# Side-chain swaps in a nanobody against a FlgD Ig-like domain

Target, a FlgD Ig-like domain-containing protein from Candidatus Coatesbacteria: MMRIAFVLLVVMTPLAWANSMPEITGHGFAYPTPWVCGDGELTFRLETIWELPSPIVFVVIDTAGDEVIRVEGGPAGAQSIYGYSFFFEAVWDGRNADGRLVAPGTYICYVEGVSDSAFRFIVTR

Starting nanobody: QVQLQESGGGLVQAGGSLRLSCAASGSLKNALFIDWDRQAPGKQRELVATINGAGETMYADSVKGRFTISRDNAKNTVYLQMNSLKPEDTAVYYCNAFILENGRHVKAYWGQGTQVTVSS

This is the structural model for those sequences.
Amino acid sequence: MMRIAFVLLVVMTPLAWANSMPEITGHGFAYPTPWVCGDGELTFRLETIWELPSPIVFVVIDTAGDEVIRVEGGPAGAQSIYGYSFFFEAVWDGRNADGRLVAPGTYICYVEGVSDSAFRFIVTR
Amino acid sequence: QVQLQESGGGLVQAGGSLRLSCAASGSLKNALFIDWDRQAPGKQRELVATINGAGETMYADSVKGRFTISRDNAKNTVYLQMNSLKPEDTAVYYCNAFILENGRHVKAYWGQGTQVTVSS
């Protein structure tokens, strides 16, 4: 079973504790979608029960899996829209890291460090 | 590096059923999305069904109620159950996955496709 009671307790406790810790999760989405590139701004939003340190990072990737941009977001004010405790937003102008407008298509966004936050959104022209 | 291999395609009569499988050579546990796409001759590739890490599913309108995506993480396999097949479902079906690796980088993986042919 264990090498010694003390050592087994130490080994089992960190692994069991780590495996039982709640995942930091959240519900991510964008609006509007579809978004007409260059017609106003696209907003990324995360709603969650977790208080997260600011800034949070929305990561945009294309369907080839290549990173398009990282967009920092912060708290979206004090309003509770769906009864969640915390929500965060970032605004994106549709430009990649080189400053060029992205091509029309489907994109993926997720929030770094937040499980189940990934969503798809559509950019049109 | 993860390799995806589709199987289960073939010839079936309209109204029939097929189950496609997508076997991964590595873990699908951290996949943001696992998709079934299809491409018919002369048409653009289209998303048919998707499942995310939380198990939530979405379907193209053309297949809702007939197709079901599911996953078995213990077997690193994703399935597409196709019922009530129509000739319009004839296409090469592709499995692909967007996997978050090392907590920081997403990588896309694509299978080679499996042919589904639905005869009238």

The site combined strand residues of the target, including I61, I108, Y110 and R120, with loops around T63 and D116. From the nanobody's CDR1, L32 and F33 covered the target's A118 and its neighbours, while D35 formed a salt bridge with R120. In CDR2, T50 hydrogen-bonded to the same arginine and A54 rested against the target's D116. CDR3 laid F98, L100 and V106 across the target's I61, T63, I108 and Y110.

Numbering runs sequentially along each chain and follows no antibody scheme. All structures and binding effects here were computed, not measured. Each variant was compared with the parent sequence, meaning the best design up to that point.

## 1. M58E+A108V

This pair was predicted to boost binding and became the parent sequence. In CDR3, A108 had only grazed the target's T63, A64 and G65, whereas the larger valine settled against A64. Position 58 in CDR2 made no lasting contact either way, and the nanobody's R104 lost a backbone hydrogen bond to target Y110. Better packing by valine is a plausible cause, though neither swap was tested alone.

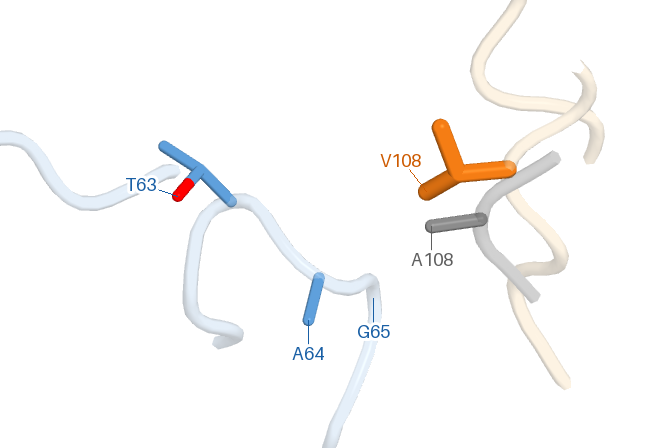
A108V beside target T63, A64 and G65, with the old side chain in gray, the new one in orange and target residues in blue. Only one of the repeated predictions is pictured each time, with dashes for its possible hydrogen bonds; the text goes by what most predictions agree on, which may be fewer bonds.

## 2. F98H

Predicted affinity decreased with F98H, so the parent sequence stayed. The CDR3 phenylalanine had lain against the target's T63 and I108. Histidine kept the I108 contact and hydrogen-bonded to the T63 backbone, but that bond probably did not repay the loss of a larger, nonpolar ring.

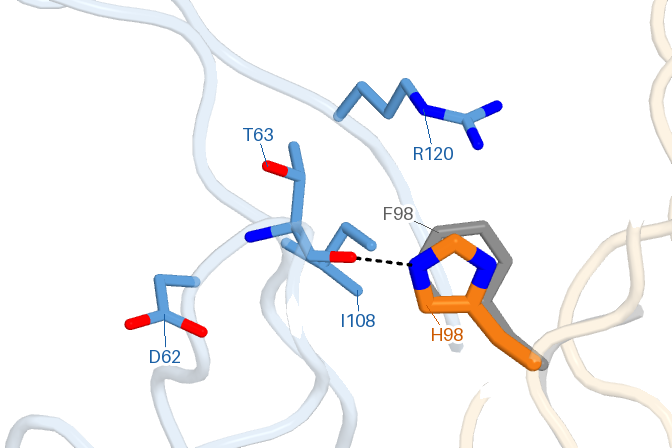
F98H with target D62, T63, I108 and R120.

## 3. D35S

D35S was expected to hurt badly and was discarded. The CDR1 aspartate had paired with the target's R120, and with serine the model could no longer place the nanobody reliably. Serine is shorter and uncharged, which suggests that the salt bridge anchored the complex.

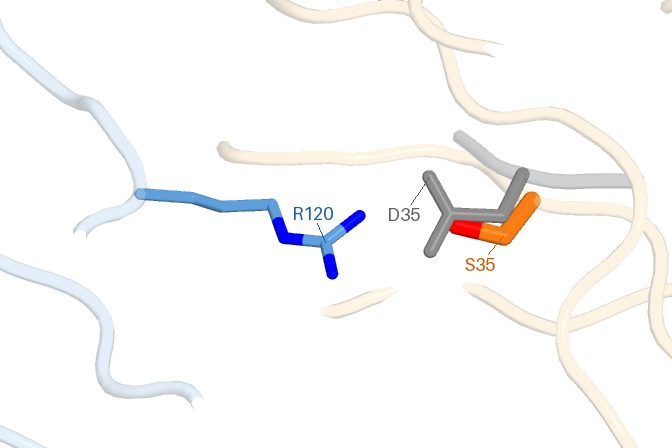
D35S with target R120.

## 4. A54S+E56D

These CDR2 swaps left predicted affinity about the same and were not kept. Serine sat against the target's D116 as alanine had, and the shorter aspartate gave up only a faint contact between E56 and the target's H27. The loop appeared to tolerate such modest changes.

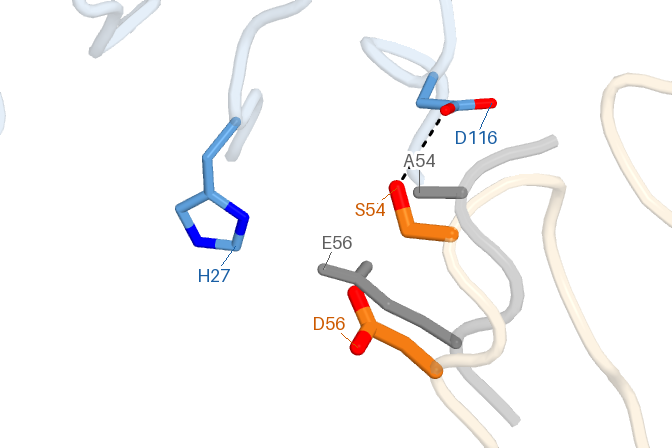
A54S+E56D with target H27 and D116.

## 5. G53H

The G53H variant was predicted to bind more weakly and was dropped. Glycine in CDR2 had just brushed the target's D116, while histidine pressed against it and hydrogen-bonded to both D116 and E23. The nanobody's R104 also regained backbone bonds to target R70 and Y110. These added contacts do not explain the decline, although the loop may have needed glycine's flexibility.

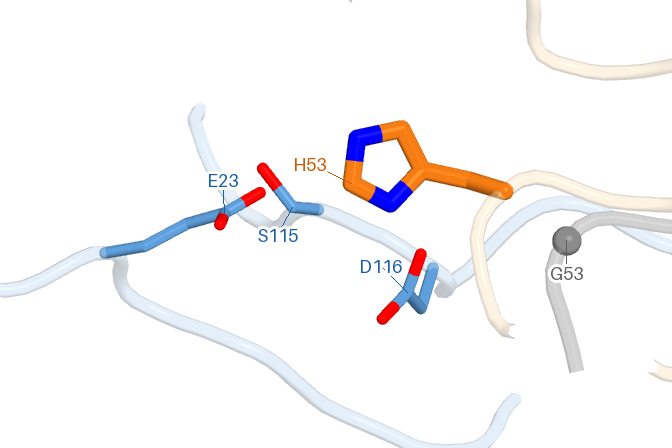
G53H with target E23, S115 and D116.

## 6. A54H

By the model, A54H made the nanobody less likely to bind, and alanine was retained. Both side chains lay against the target's D116, so the contacts give no clear reason. Since serine had been tolerated in variant 4, this CDR2 position may simply suit small residues.

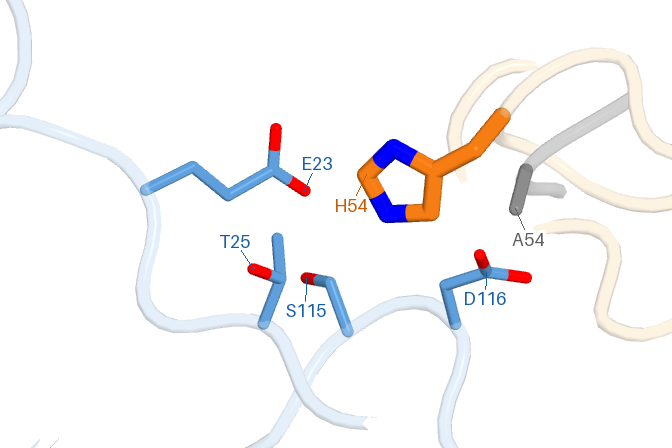
A54H with target E23, T25, S115 and D116.

## 7. E56A+V108P

Predicted affinity fell sharply with this pair, which was set aside. No dependable binding arrangement emerged. In the parent sequence, E56 had been only marginally in touch with the target's H27, and V108 had rested on its A64. Proline restricts the backbone and removes an amide hydrogen, so it may have distorted CDR3, but E56A cannot be ruled out.

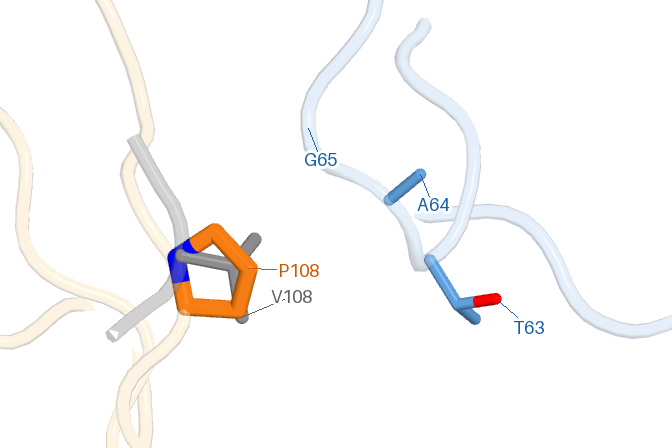
V108P with target T63, A64 and G65.

## 8. V108R

V108R was predicted to bind more tightly and became the parent sequence. Where valine had met only the target's A64, arginine lay along T63 and A64 and hydrogen-bonded to the T63 backbone. The nanobody's F98 gained contact with target G65, and its R104 recovered a backbone bond to target R70. A long side chain ending in hydrogen-bond donors seemed well suited to this loop.

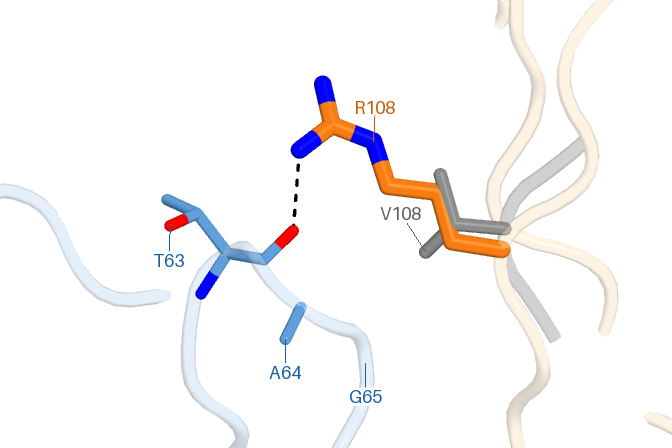
V108R with target T63, A64 and G65.

## 9. D35G+R108A

This variant was far less likely to bind, by the model, and was not carried forward. It removed the salt bridge to the target's R120 along with the arginine's hold on target T63 and A64, and its position on the target became uncertain. The starting nanobody had docked with A108, whereas D35S alone had disrupted docking, so losing the aspartate was the likelier main cause.

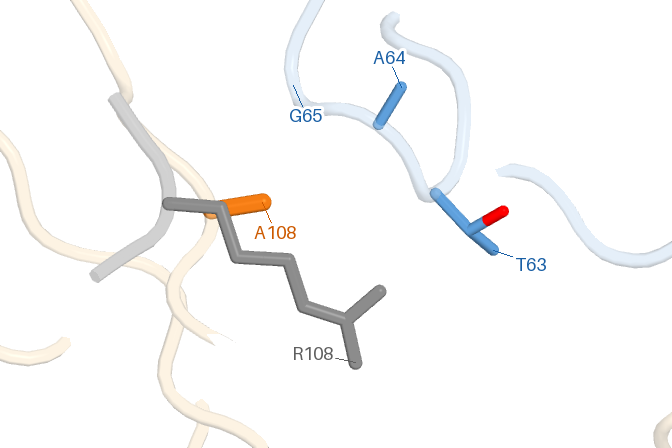
R108A with target T63, A64 and G65.

## 10. L32I+F33L

Together these CDR1 swaps were expected to help, and the variant became the parent sequence. I32 kept leucine's contacts with the target's Y110 and A118 and also reached S115. L33 gave up the target's F119 but still met I108, A118 and R120.

Elsewhere, the nanobody's framework residue L47 came against target R120, its N52 hydrogen-bonded to the backbone of target A118, and its G53 formed a backbone-to-backbone bond with target D116. The reshaped hydrophobic pair may have let CDR2 seat more closely.

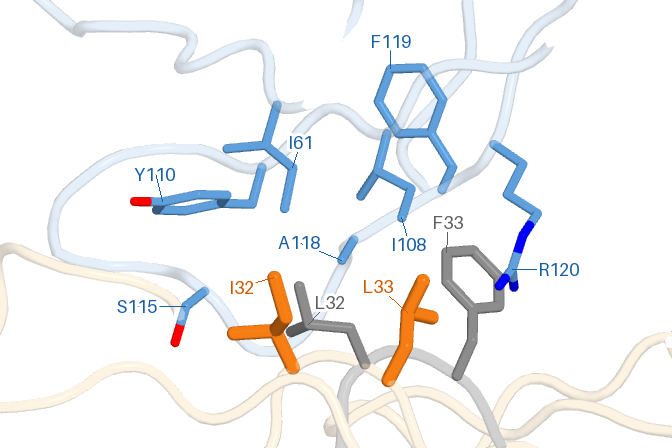
L32I+F33L with target I61, I108, Y110, S115, A118, F119 and R120.

## 11. L100Y+R104I

These CDR3 swaps were predicted to diminish binding greatly, leaving the parent sequence in place. Tyrosine contacted the target's Y110 as leucine had. R104 had by then only skimmed target R70 and Y110, and isoleucine skimmed R70 alone. The clearer losses were in CDR2, where G53 and A54 lost their backbone bonds to target D116, and E56 left target I24. The changes may have shifted the whole nanobody.

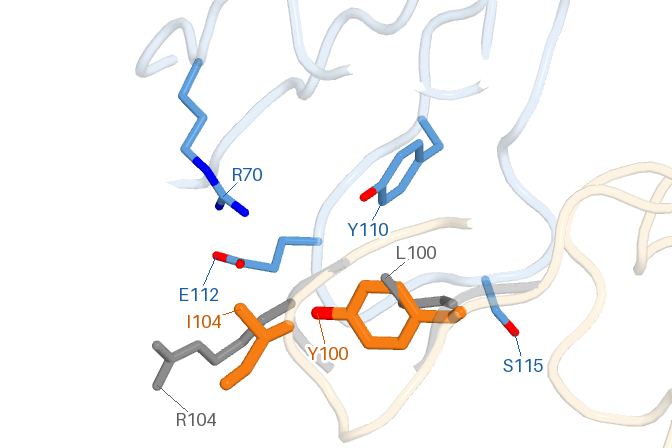
L100Y+R104I with target R70, Y110, E112 and S115.

## 12. L33G+N52S

A steep drop in predicted affinity followed, and the pair was discarded. The model found no convincing placement for this variant. Glycine removed the side chain that had covered the target's I108, A118 and R120, and serine may have been too short to reproduce N52's bond to the A118 backbone. Either loss could have been responsible.

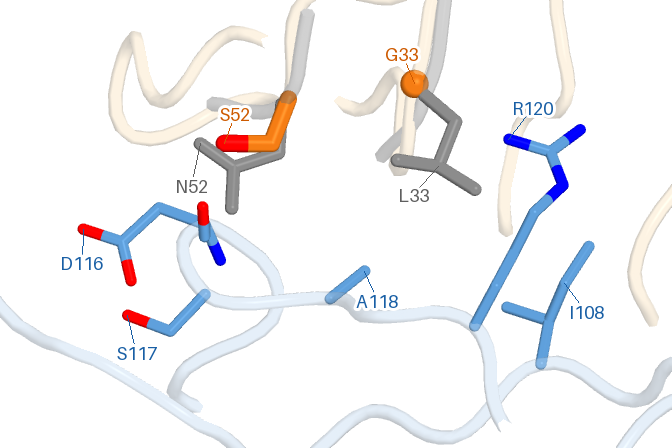
L33G+N52S, laid onto the parent sequence's pose, with target I108, D116, S117, A118 and R120.

## 13. G55N+L100Y

This variant was predicted to bind more weakly and was not adopted. G55 in CDR2 had hardly reached the target's I24, whereas asparagine met its P22 and hydrogen-bonded to its E23 backbone. The nanobody's A54 gained contacts with target T25 and G26, while E56 lost target I24. Y100 again lay against target Y110. The contacts leave the decline unexplained, and although L100Y appeared in two weaker variants, it was never isolated.

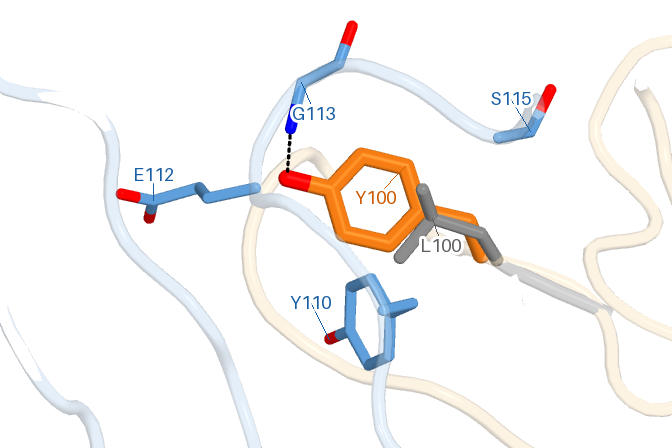
L100Y with target Y110, E112, G113 and S115.

## 14. I32L+L33V

These swaps were expected to hurt substantially, and the parent sequence was retained. L32 touched the target's I108, Y110 and A118 but no longer S115. The shorter V33 reached only I108, losing A118 and R120. Although the nanobody's T50 gained packing against target R120, G53 and A54 lost their backbone bonds to target D116, and A54 no longer rested against it. Valine was probably too small here, though the reversal at 32 may have contributed.

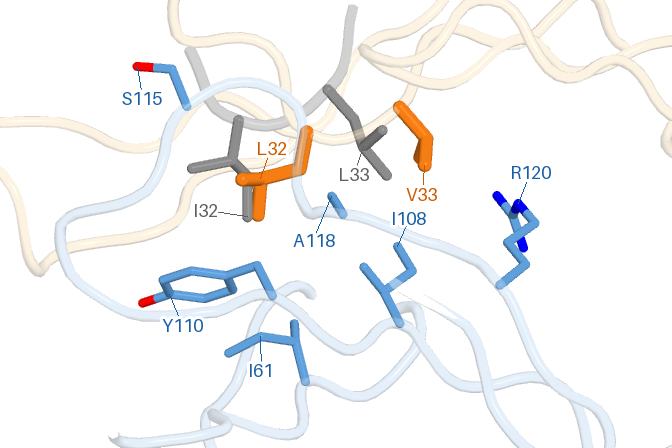
I32L+L33V with target I61, I108, Y110, S115, A118 and R120.

## 15. F98Y+V106M

Predicted affinity decreased markedly, so neither CDR3 swap was kept. Tyrosine retained phenylalanine's contacts and added the target's I61 and a hydrogen bond to its T63 backbone. Methionine added target G65 to valine's I61 and Y110. Yet CDR2 again lost its backbone bonds to target D116 and its contact with I24. Extra bulk on one side of the interface may have pried the other side loose.

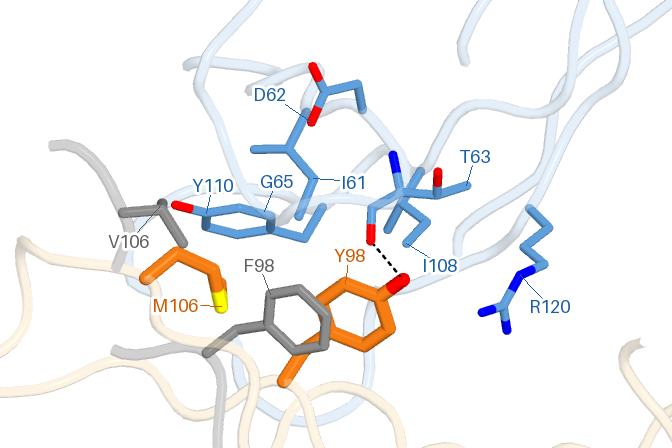
F98Y+V106M with target I61, D62, T63, G65, I108, Y110 and R120.

## 16. L33F+G55A

The model rated this variant less likely to bind, and it was dropped. Phenylalanine regained the target's F119, and the nanobody's R104 recovered its backbone bond to target Y110. However, I32 lost target Y110 and S115, and L47 lost target R120. Alanine at 55 gave up glycine's slight contact with target I24. The larger ring may have displaced its neighbours, although G55A could share the responsibility.

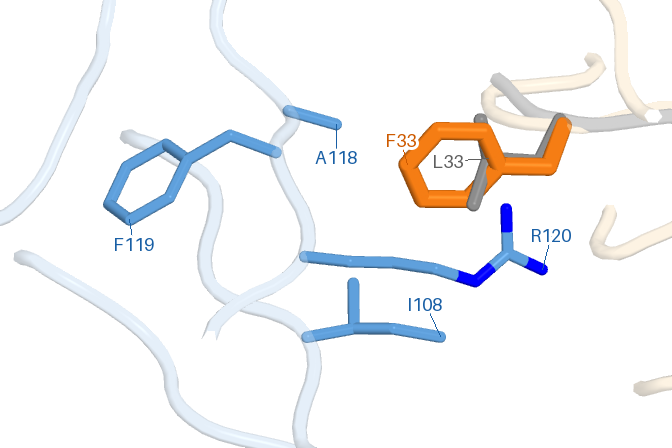
L33F with target I108, A118, F119 and R120, the parent binder being laid onto the new pose.

## What this target wants from a binder

The best design overall came from variant 10: QVQLQESGGGLVQAGGSLRLSCAASGSLKNAILIDWDRQAPGKQRELVATINGAGETEYADSVKGRFTISRDNAKNTVYLQMNSLKPEDTAVYYCNAFILENGRHVKRYWGQGTQVTVSS

It carried L32I, F33L, M58E and A108R relative to the start. It was predicted to bind far more tightly, with a confidently modelled interface.

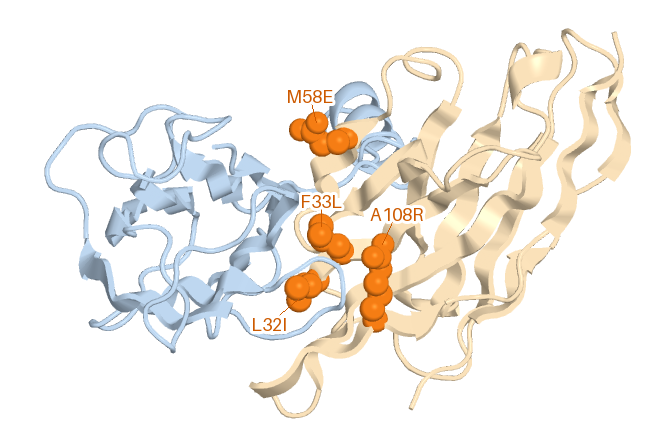
The final complex, with the target pale blue, the nanobody pale orange and side chains that differ from the start as orange spheres.

The predictions favored an aspartate at nanobody position 35 facing the target's R120, supported by T50 and L47. Both variants lacking that aspartate failed to dock reliably. Over the target's I108, Y110 and A118, they favored the medium-sized hydrophobic pair I32 and L33, while variants with smaller or aromatic residues at 33 fared worse.

In CDR3, the model preferred nonpolar F98, L100 and V106 against the target's I61, I108 and Y110, though the evidence at 100 and 106 came only from paired swaps. Arginine was preferred at 108, where it bonded to the target's T63 backbone despite lying near the like-charged R120. In CDR2, N52 and the small G53 and A54 bonded to the target's backbone at A118 and D116, with E56 reaching I24 and H27.

The predictions argued against histidine at 53 or 54, polar rings at 98 and, less certainly, replacing G55 or placing proline at 108. Several weaker variants had gained hydrogen bonds, so a new bond was a poor guide by itself. The predictions favored side chains that fitted locally while preserving the R120 salt bridge and the backbone pairing with the target's D116.